Minibinder design against a bacterial YjgF family protein

The target was a bacterial protein of the YjgF family, annotated as a translation initiation inhibitor.

Target sequence: MNSAFQLSNPDGLYDPSGNAYSHVAEVRAGSRLLYVAGQGGEDAEGNLSPLFAEQARQALENVRLALAFKGAGLGQVFKLTLLIVDHSEERLREWVAAADRAWEGQMTPTCTLIPVARLALDGMLVEVEAVAAV

Starting minibinder, 85 residues: SPFDELDAMDDDELERRYGPKGGRFARVIADAWRAYRNGELDAEQRKQAIKYLESLYRSALESGLSEADLAEHRRLLDEFKAANQ

Predicted complex (target, then binder):
């Protein structure tokens, strides 16, 4: 086994694949954990799209960039936490599209989505916290 | 319209036509324009969208795309800016 963790979806639980998450991640003993601070949709210049779909895509790119500094990628993420302002099923679909694109058809991490009243700065619509194992 | 044609392409079509970074930039342009046409952006959000799109243009050049590679993106971005004057 080469992976630092294994994702699974036990029988008897709702099939989560249509909503871009997995039910369980089992992390191998002795793995090195990488904690990525919550990433908003700001680009390197600090500019923020007004659109949720683009903030979600950029937030995932920012997670990828943070992990790359440690030689890791999105494939090593086993847990996500999403904070979403003004959540709706439309924003769920936009998030799922961004996540499916980012994981390229592979199983997506375990995930908790939390609707929130506000994030740290005006105009932020999504924040993505990630934990990876290598 | 040129925006309608762009908006009708999925991400794979955009990537094939413009490459990975150019395709993403085209998606962001199409999304901004669609939101504008649908009345979903107030005046401040339109300014915010323009700043973000200009930042993406600069980032694309920095990544190695030429002005020629981005000529269509530049034209569509300029049209978006003109519509918001």
């Amino acid at each position: 086994m080469n992976s630092a963790f294994q994702l699974s979806n036990p029988d008897g639980l709702y099939d989560p694949s249509g909503n871009a998450y997995s039910h369980v991640a089992e992390v191998r003993a002795g793995s090195r954990l990488l904690y990525v601070a919550g990433q908003g949709g700001e680009d390197a210049e600090g500019n923020l799209s007004p659109l949720f779909a683009e903030q979600a895509r950029q937030a995932l790119e920012n997670v990828r960039l943070a992990l790359a500094f440690k030689g890791a990628g999105l494939g090593q993420v086993f847990k996500l936490t999403l904070l979403i302002v003004d959540h709706s099923e439309e924003r769920l679909r936009e998030w799922v599209a961004a996540a499916d694109r980012a994981w390229e058809g592979q199983m997506t991490p375990t995930c908790t989505l939390i609707p929130v009243a506000r994030l740290a700065l005006d105009g932020m619509l999504v924040e993505v916290e990630a934990v990876a194992a290598v | 319209s040129p925006f309608d044609e762009l908006d009708a392409m999925d991400d794979d079509e955009l990537e094939r036509r413009y490459g990975p970074k150019g395709g993403r930039f085209a998606r962001v342009i199409a999304d901004a324009w669609r939101a504008y046409r649908n009345g979903e952006l107030d005046a401040e959000q339109r300014k915010q969208a323009i700043k973000y799109l200009e930042s993406l243009y600069r980032s694309a050049l920095e990544s190695g795309l030429s002005e020629a590679d981005l000529a269509e993106h530049r034209r569509l971005l300029d049209e978006f800016k003109a519509a918001n004057q």

The site centered on a target loop carrying Asp43, Glu45, Asn47, Leu48, Ser49, Pro50 and Leu51, together with the helical residues Glu54, Arg57, Gln58 and Arg101. The starting binder met the loop mainly with helix 4, Glu54 and Arg57 mainly with helix 3, and Arg101 with helix 2. All structures and outcomes here were computed, and none was tested experimentally. Each step mutated the parent, meaning the best design up to that point, and was compared with it. Mutations always refer to the binder.

Step 1. D11V+R24K+D31F+Q48D made predicted binding much weaker. In the parent, binder Arg24 and Asp31 formed salt bridges with target Glu54 and Arg57, Gln48 hydrogen bonded to the backbone of target Leu48, and Asp11 grazed target Arg101. The variant could not be placed reliably on the target. Losing the acid at position 31 may have mattered, but no mutation could be blamed individually.

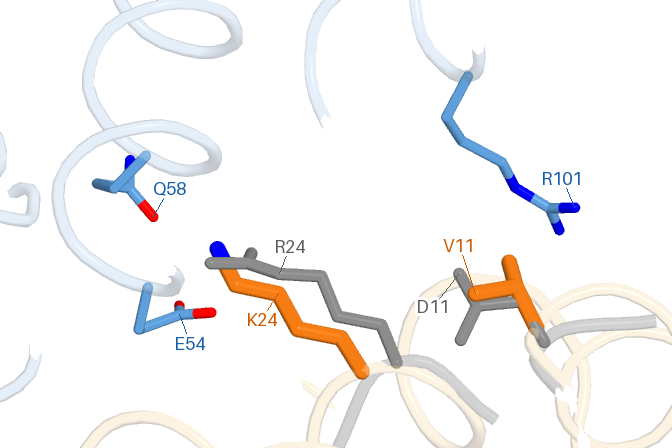
R24K and D11V overlaid on the parent's pose near target Glu54, Gln58 and Arg101, with old side chains in gray, new ones in orange and target residues in blue. Each close-up shows one of several predicted models, with close polar atoms joined by dashes; the text follows the consensus of the predictions, so the two can differ.

Step 2. L41K+Q48E+Y52I+S55M underperformed badly in silico. All the replaced residues had touched the target loop: binder Leu41 and Gln48 at Pro50, Ser55 at Asp43 and Asn47, and Tyr52 along a stretch reaching from Asp43 to Glu54. No dependable binding mode emerged, so the effects of the mutations could not be separated.

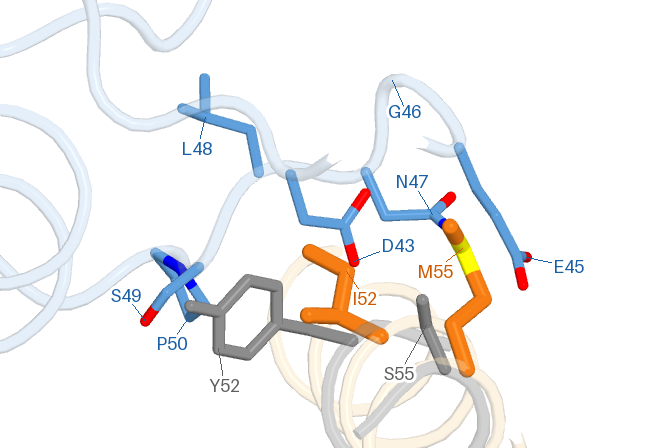
Y52I and S55M overlaid on the parent's pose beside target Asp43, Glu45 and Asn47 through Pro50.

Step 3. R27M gave a poorer predicted binder. Arg27, on binder helix 3, had only brushed target Arg57, and methionine made no lasting contact. On helix 4, binder Gln48 and Ser55 stopped packing against target Leu48 and Asn47. That suggested a small shift in the pose, although the local contacts did not explain it.

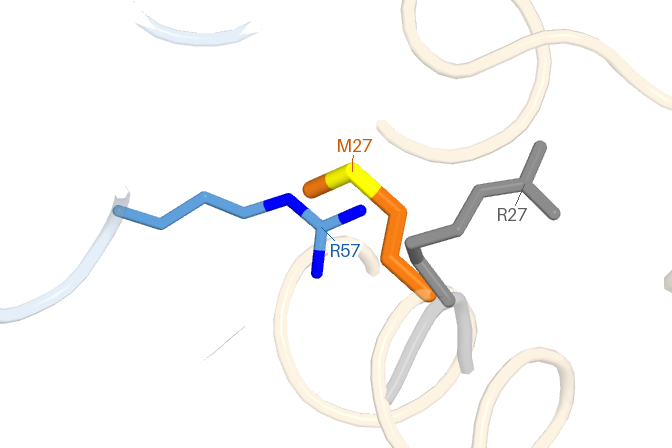
R27M shown with target Arg57.

Step 4. With S55Y, predicted binding was greatly reduced. Like serine, the tyrosine hydrogen bonded to target Asp43 and lay against Asn47, and it added packing on Asp43. Farther away, the salt bridge to target Arg101 passed from binder Asp12 and Glu15 to Asp11, while binder Arg24 traded its hydrogen bond to target Gln58 for packing on Arg57. The bulky ring may have nudged the binder out of position.

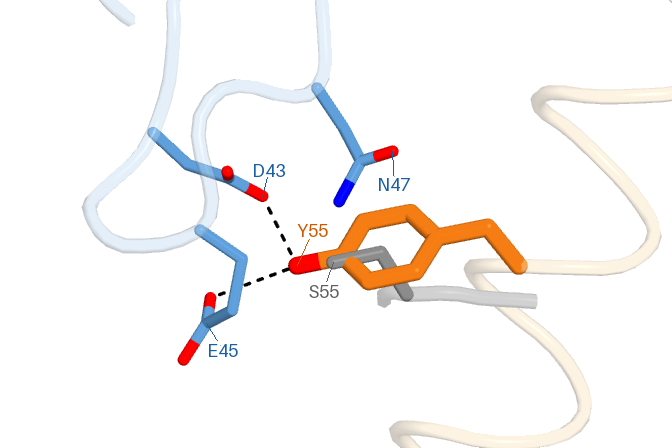
S55Y shown with target Asp43, Glu45 and Asn47.

Step 5. Y52F weakened predicted binding. Phenylalanine kept the ring's packing on target Asp43, Asn47, Leu48, Ser49 and Glu54, but had no hydroxyl to hydrogen bond with Glu54. Binder Arg27 also came up against the like-charged target Arg57, and binder Gln48 lost its packing on Leu48. The missing hydrogen bond was the simplest explanation.

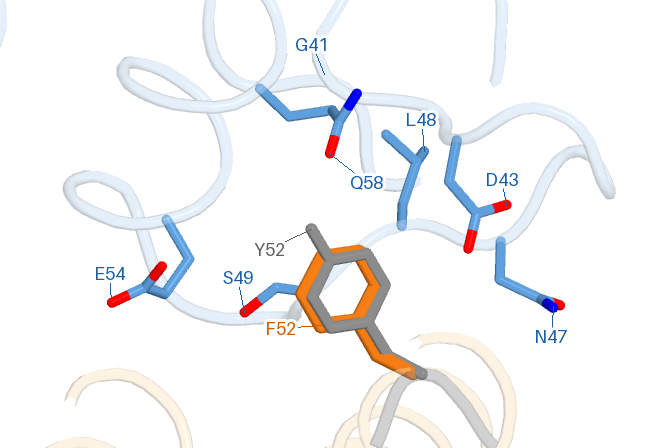
Y52F shown with target Asp43, Asn47, Leu48, Ser49 and Glu54.

Step 6. A32H outperformed the parent in silico and was carried forward. Ala32, on binder helix 3, had scarcely reached target Leu51. Histidine hydrogen bonded to Ser49 and packed against Pro50, Leu51 and Glu54, apparently filling unused space with a ring that suited both polar and nonpolar neighbors. The gain came even though binder Asp12 and Glu15 lost their salt bridges to target Arg101, and binder Arg24 lost its bridge to Glu54.

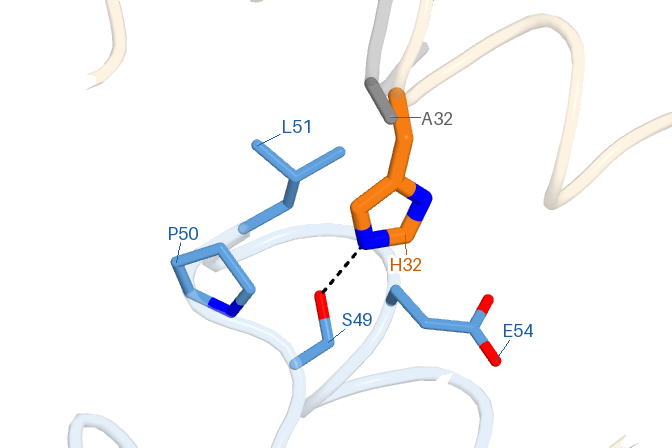
A32H shown with target Ser49, Pro50, Leu51 and Glu54.

Step 7. Y52F, now in the His32 background, reduced predicted binding. The hydrogen bond to target Glu54 disappeared again, this time along with the ring's packing on Asp43, and binder Ser55 lost a hydrogen bond to target Glu45. Seeing the penalty in both backgrounds strengthened the case for the tyrosine hydroxyl.

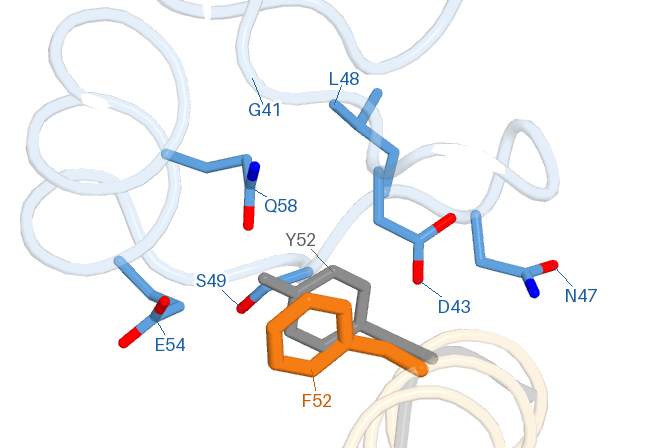
Y52F in the His32 background, shown with target Asp43, Asn47, Leu48, Ser49 and Glu54.

Step 8. P2K+R27M+D31E+Q48M improved predicted binding, and the variant became the parent. Binder Asp31 had by then only a marginal contact with target Leu51, whereas the longer glutamate packed on it and formed a salt bridge with Arg57, despite lying near the acidic Glu54. Binder Arg27 had sat close to the like-charged target Arg101, and Met27 instead packed on Arg57. Met48 gave up glutamine's backbone hydrogen bond but kept nonpolar contact with target Leu48 and Pro50. Position 2 made no persistent contact before or after, and binder Ser55 lost touch with target Glu45 and Asn47. The credit belonged to the set, particularly as R27M alone had been unfavorable in step 3.

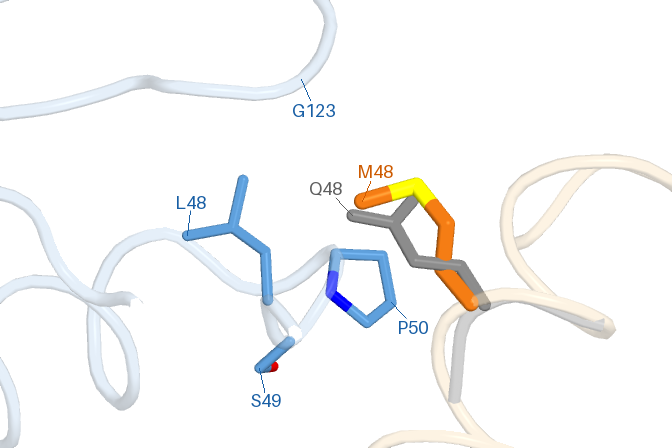
Q48M shown with target Leu48, Ser49, Pro50 and Gly123.

Step 9. Predicted binding was far weaker with V28H. Val28, on binder helix 3, had packed against target Glu54. Histidine kept that contact and added a hydrogen bond, but binder Glu31 came away from target Leu51. The larger, polar ring probably fitted poorly where the compact valine had sat.

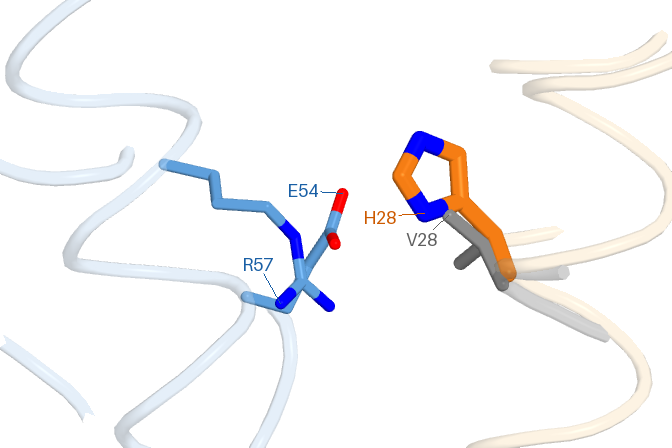
V28H shown with target Glu54 and Arg57.

Step 10. A35E+Q45H+A49Y+Y52F produced a much poorer predicted binder. In the parent, binder Ala35 rested on target Leu51, Gln45 and Ala49 on Pro50, and Tyr52 hydrogen bonded to Glu54. The variant had no trustworthy placement. Replacing the alanines with large side chains could have crowded the loop, but only Y52F had been tested alone.

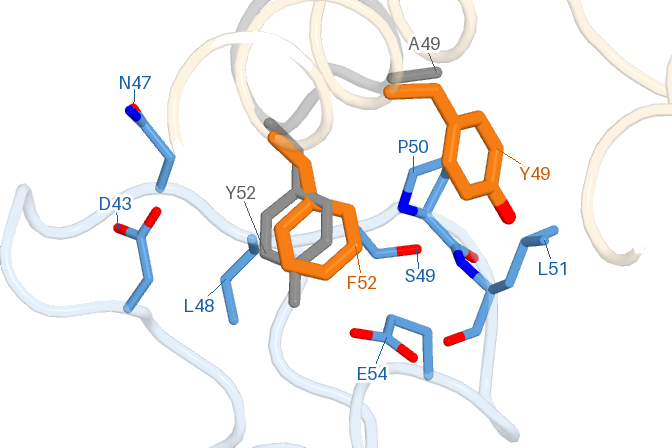
Y52F and A49Y overlaid on the parent's pose beside target Asp43, Asn47 through Leu51, and Glu54.

Step 11. L41K sharply reduced predicted binding. Leu41, in the binder loop between helices 3 and 4, had packed on target Pro50, and with lysine there the complex could no longer be modelled with confidence. A charged side chain was presumably a poor match for the nonpolar proline ring. The same mutation may have contributed to the result of step 2.

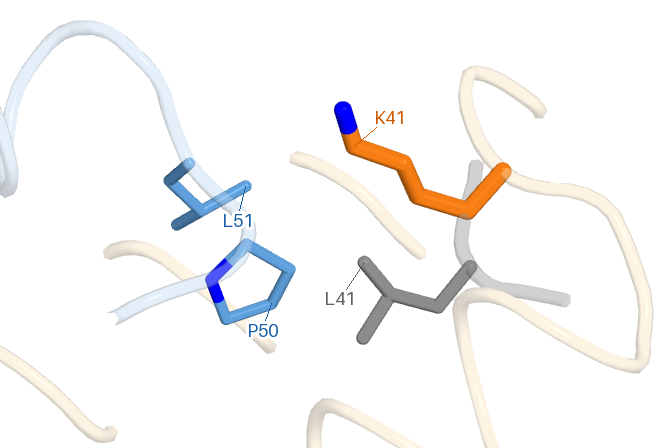
L41K shown with target Pro50 and Leu51.

Step 12. E31N underperformed in silico. The shorter, neutral asparagine lost the salt bridge to target Arg57 and only skimmed Leu51, and binder Met27 also left Arg57. Glutamate's charge and reach thus seemed to be worth more than any repulsion from target Glu54.

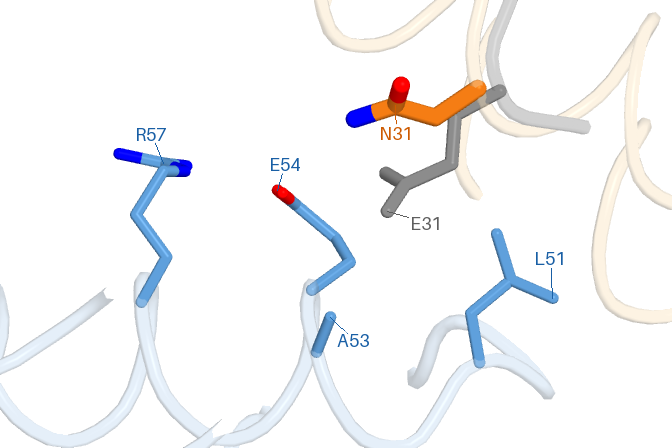
E31N shown with target Leu51, Ala53, Glu54 and Arg57.

Step 13. Y52Q left predicted binding much weaker. Glutamine still hydrogen bonded to target Glu54 and touched Asn47, Leu48 and Ser49, but no longer packed on Asp43 or Glu54. Taken with the phenylalanine variants, this suggested that the position needed both a broad ring and a hydrogen bond donor.

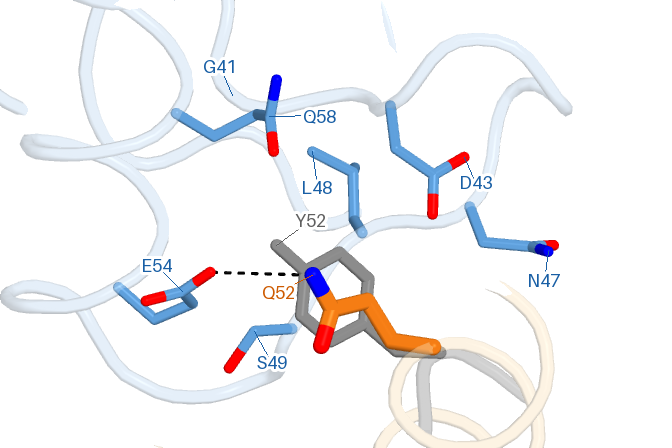
Y52Q shown with target Asp43, Asn47, Leu48, Ser49 and Glu54.

Step 14. After R24K, predicted binding was essentially unchanged, and the parent was kept. In this parent, binder Arg24 formed a salt bridge with target Glu54 and packed against the like-charged Arg57. Lysine held no persistent contact. The attraction and repulsion may have roughly cancelled, or this edge of the interface may have contributed little.

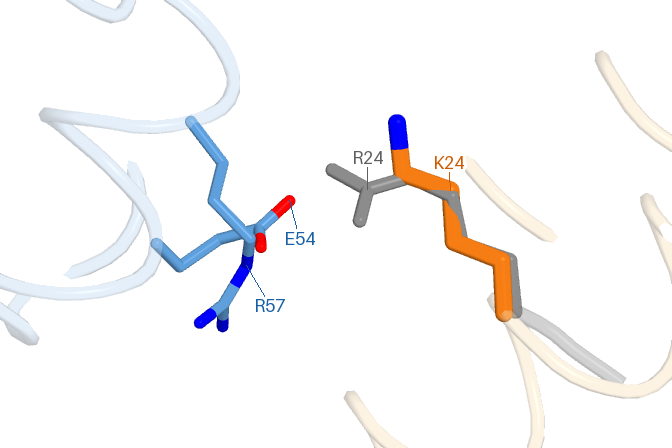
R24K shown with target Glu54 and Arg57.

Step 15. L41M performed about as well as the parent in silico and was not adopted. Methionine touched target Pro50 and Leu51 only lightly, where leucine had packed on Pro50. Given the result with lysine, nonpolar character appeared to matter more here than exact shape.

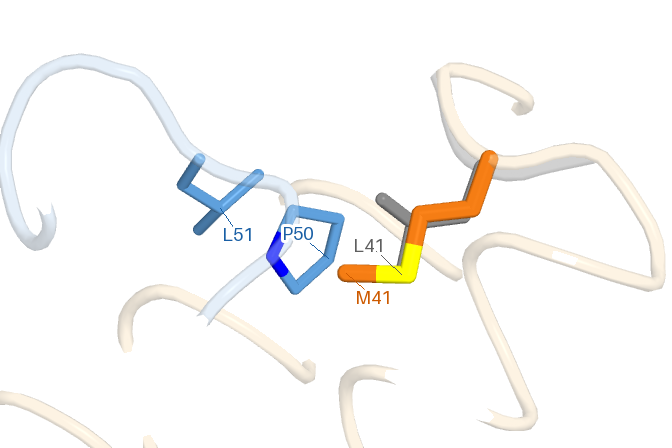
L41M shown with target Pro50 and Leu51.

Step 16. The V28S variant was a poorer predicted binder. Serine replaced valine's packing on target Glu54 with a hydrogen bond. Binder Arg24 gained a hydrogen bond to target Gln58, while binder Met27 lost its packing on Arg57. Both polar replacements at position 28 had bonded to Glu54 and still fared worse, which pointed to a preference for a compact nonpolar side chain.

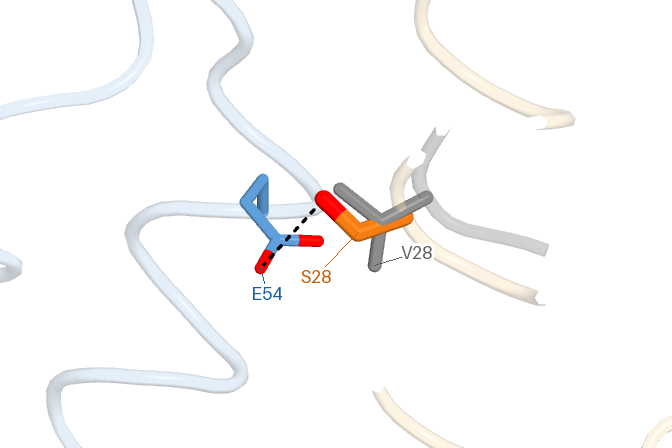
V28S shown with target Glu54.

Step 17. M27V+A35N+L41P+M48A weakened predicted binding greatly. Binder Met27 had packed on target Arg57, Ala35 on Leu51, Leu41 on Pro50, and Met48 on Leu48 and Pro50. The variant found no convincing position on the target. Shortening the nonpolar side chains and adding a polar one near Leu51 plausibly eroded the packing, though the individual contributions were unknown.

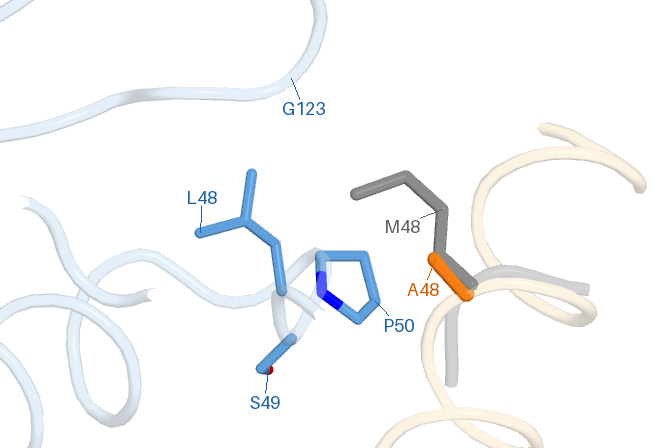
M48A overlaid on the parent's pose beside target Leu48, Ser49, Pro50 and Gly123.

The best design overall came from step 8 and carried P2K+R27M+D31E+A32H+Q48M. It was a far better predicted binder than the starting design, and its interface was modelled with confidence.

Final sequence: SKFDELDAMDDDELERRYGPKGGRFAMVIAEHWRAYRNGELDAEQRKMAIKYLESLYRSALESGLSEADLAEHRRLLDEFKAANQ

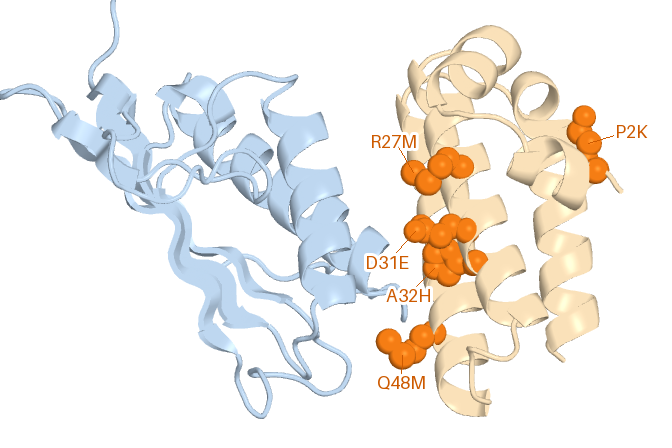
The final complex, with the target in pale blue, the binder in pale orange and the side chains that differ from the start as orange spheres.

Overall, the predictions favored a binder that wrapped the target's Leu48 to Leu51 loop and met the neighboring Glu54 and Arg57. The best supported binder residues were Tyr52, with its ring along the loop and its hydroxyl on Glu54, and His32, which bonded to Ser49 while covering Pro50 and Leu51. The predictions also preferred a compact nonpolar residue at position 28, leucine or methionine at 41, and glutamate at 31 to pair with Arg57. Binder Met27, Ala35, Gln45, Met48 and Ala49 completed the packing, although their individual value was not established, and binder Ser55 and Arg58 met target Asp43 and Glu45. At the margins, position 24 tolerated lysine, and the salt bridges to target Arg101 shifted between designs, with binder Asp11 supplying the final one.

The changes to avoid, according to the predictions, were lysine against target Pro50, a bulky ring at binder position 55, a polar residue at 28, loss of the acid at 31, and removal of either the ring or the hydroxyl at 52. An added hydrogen bond was not in itself enough, and it accompanied stronger predicted binding when the side chain also packed well in the available space.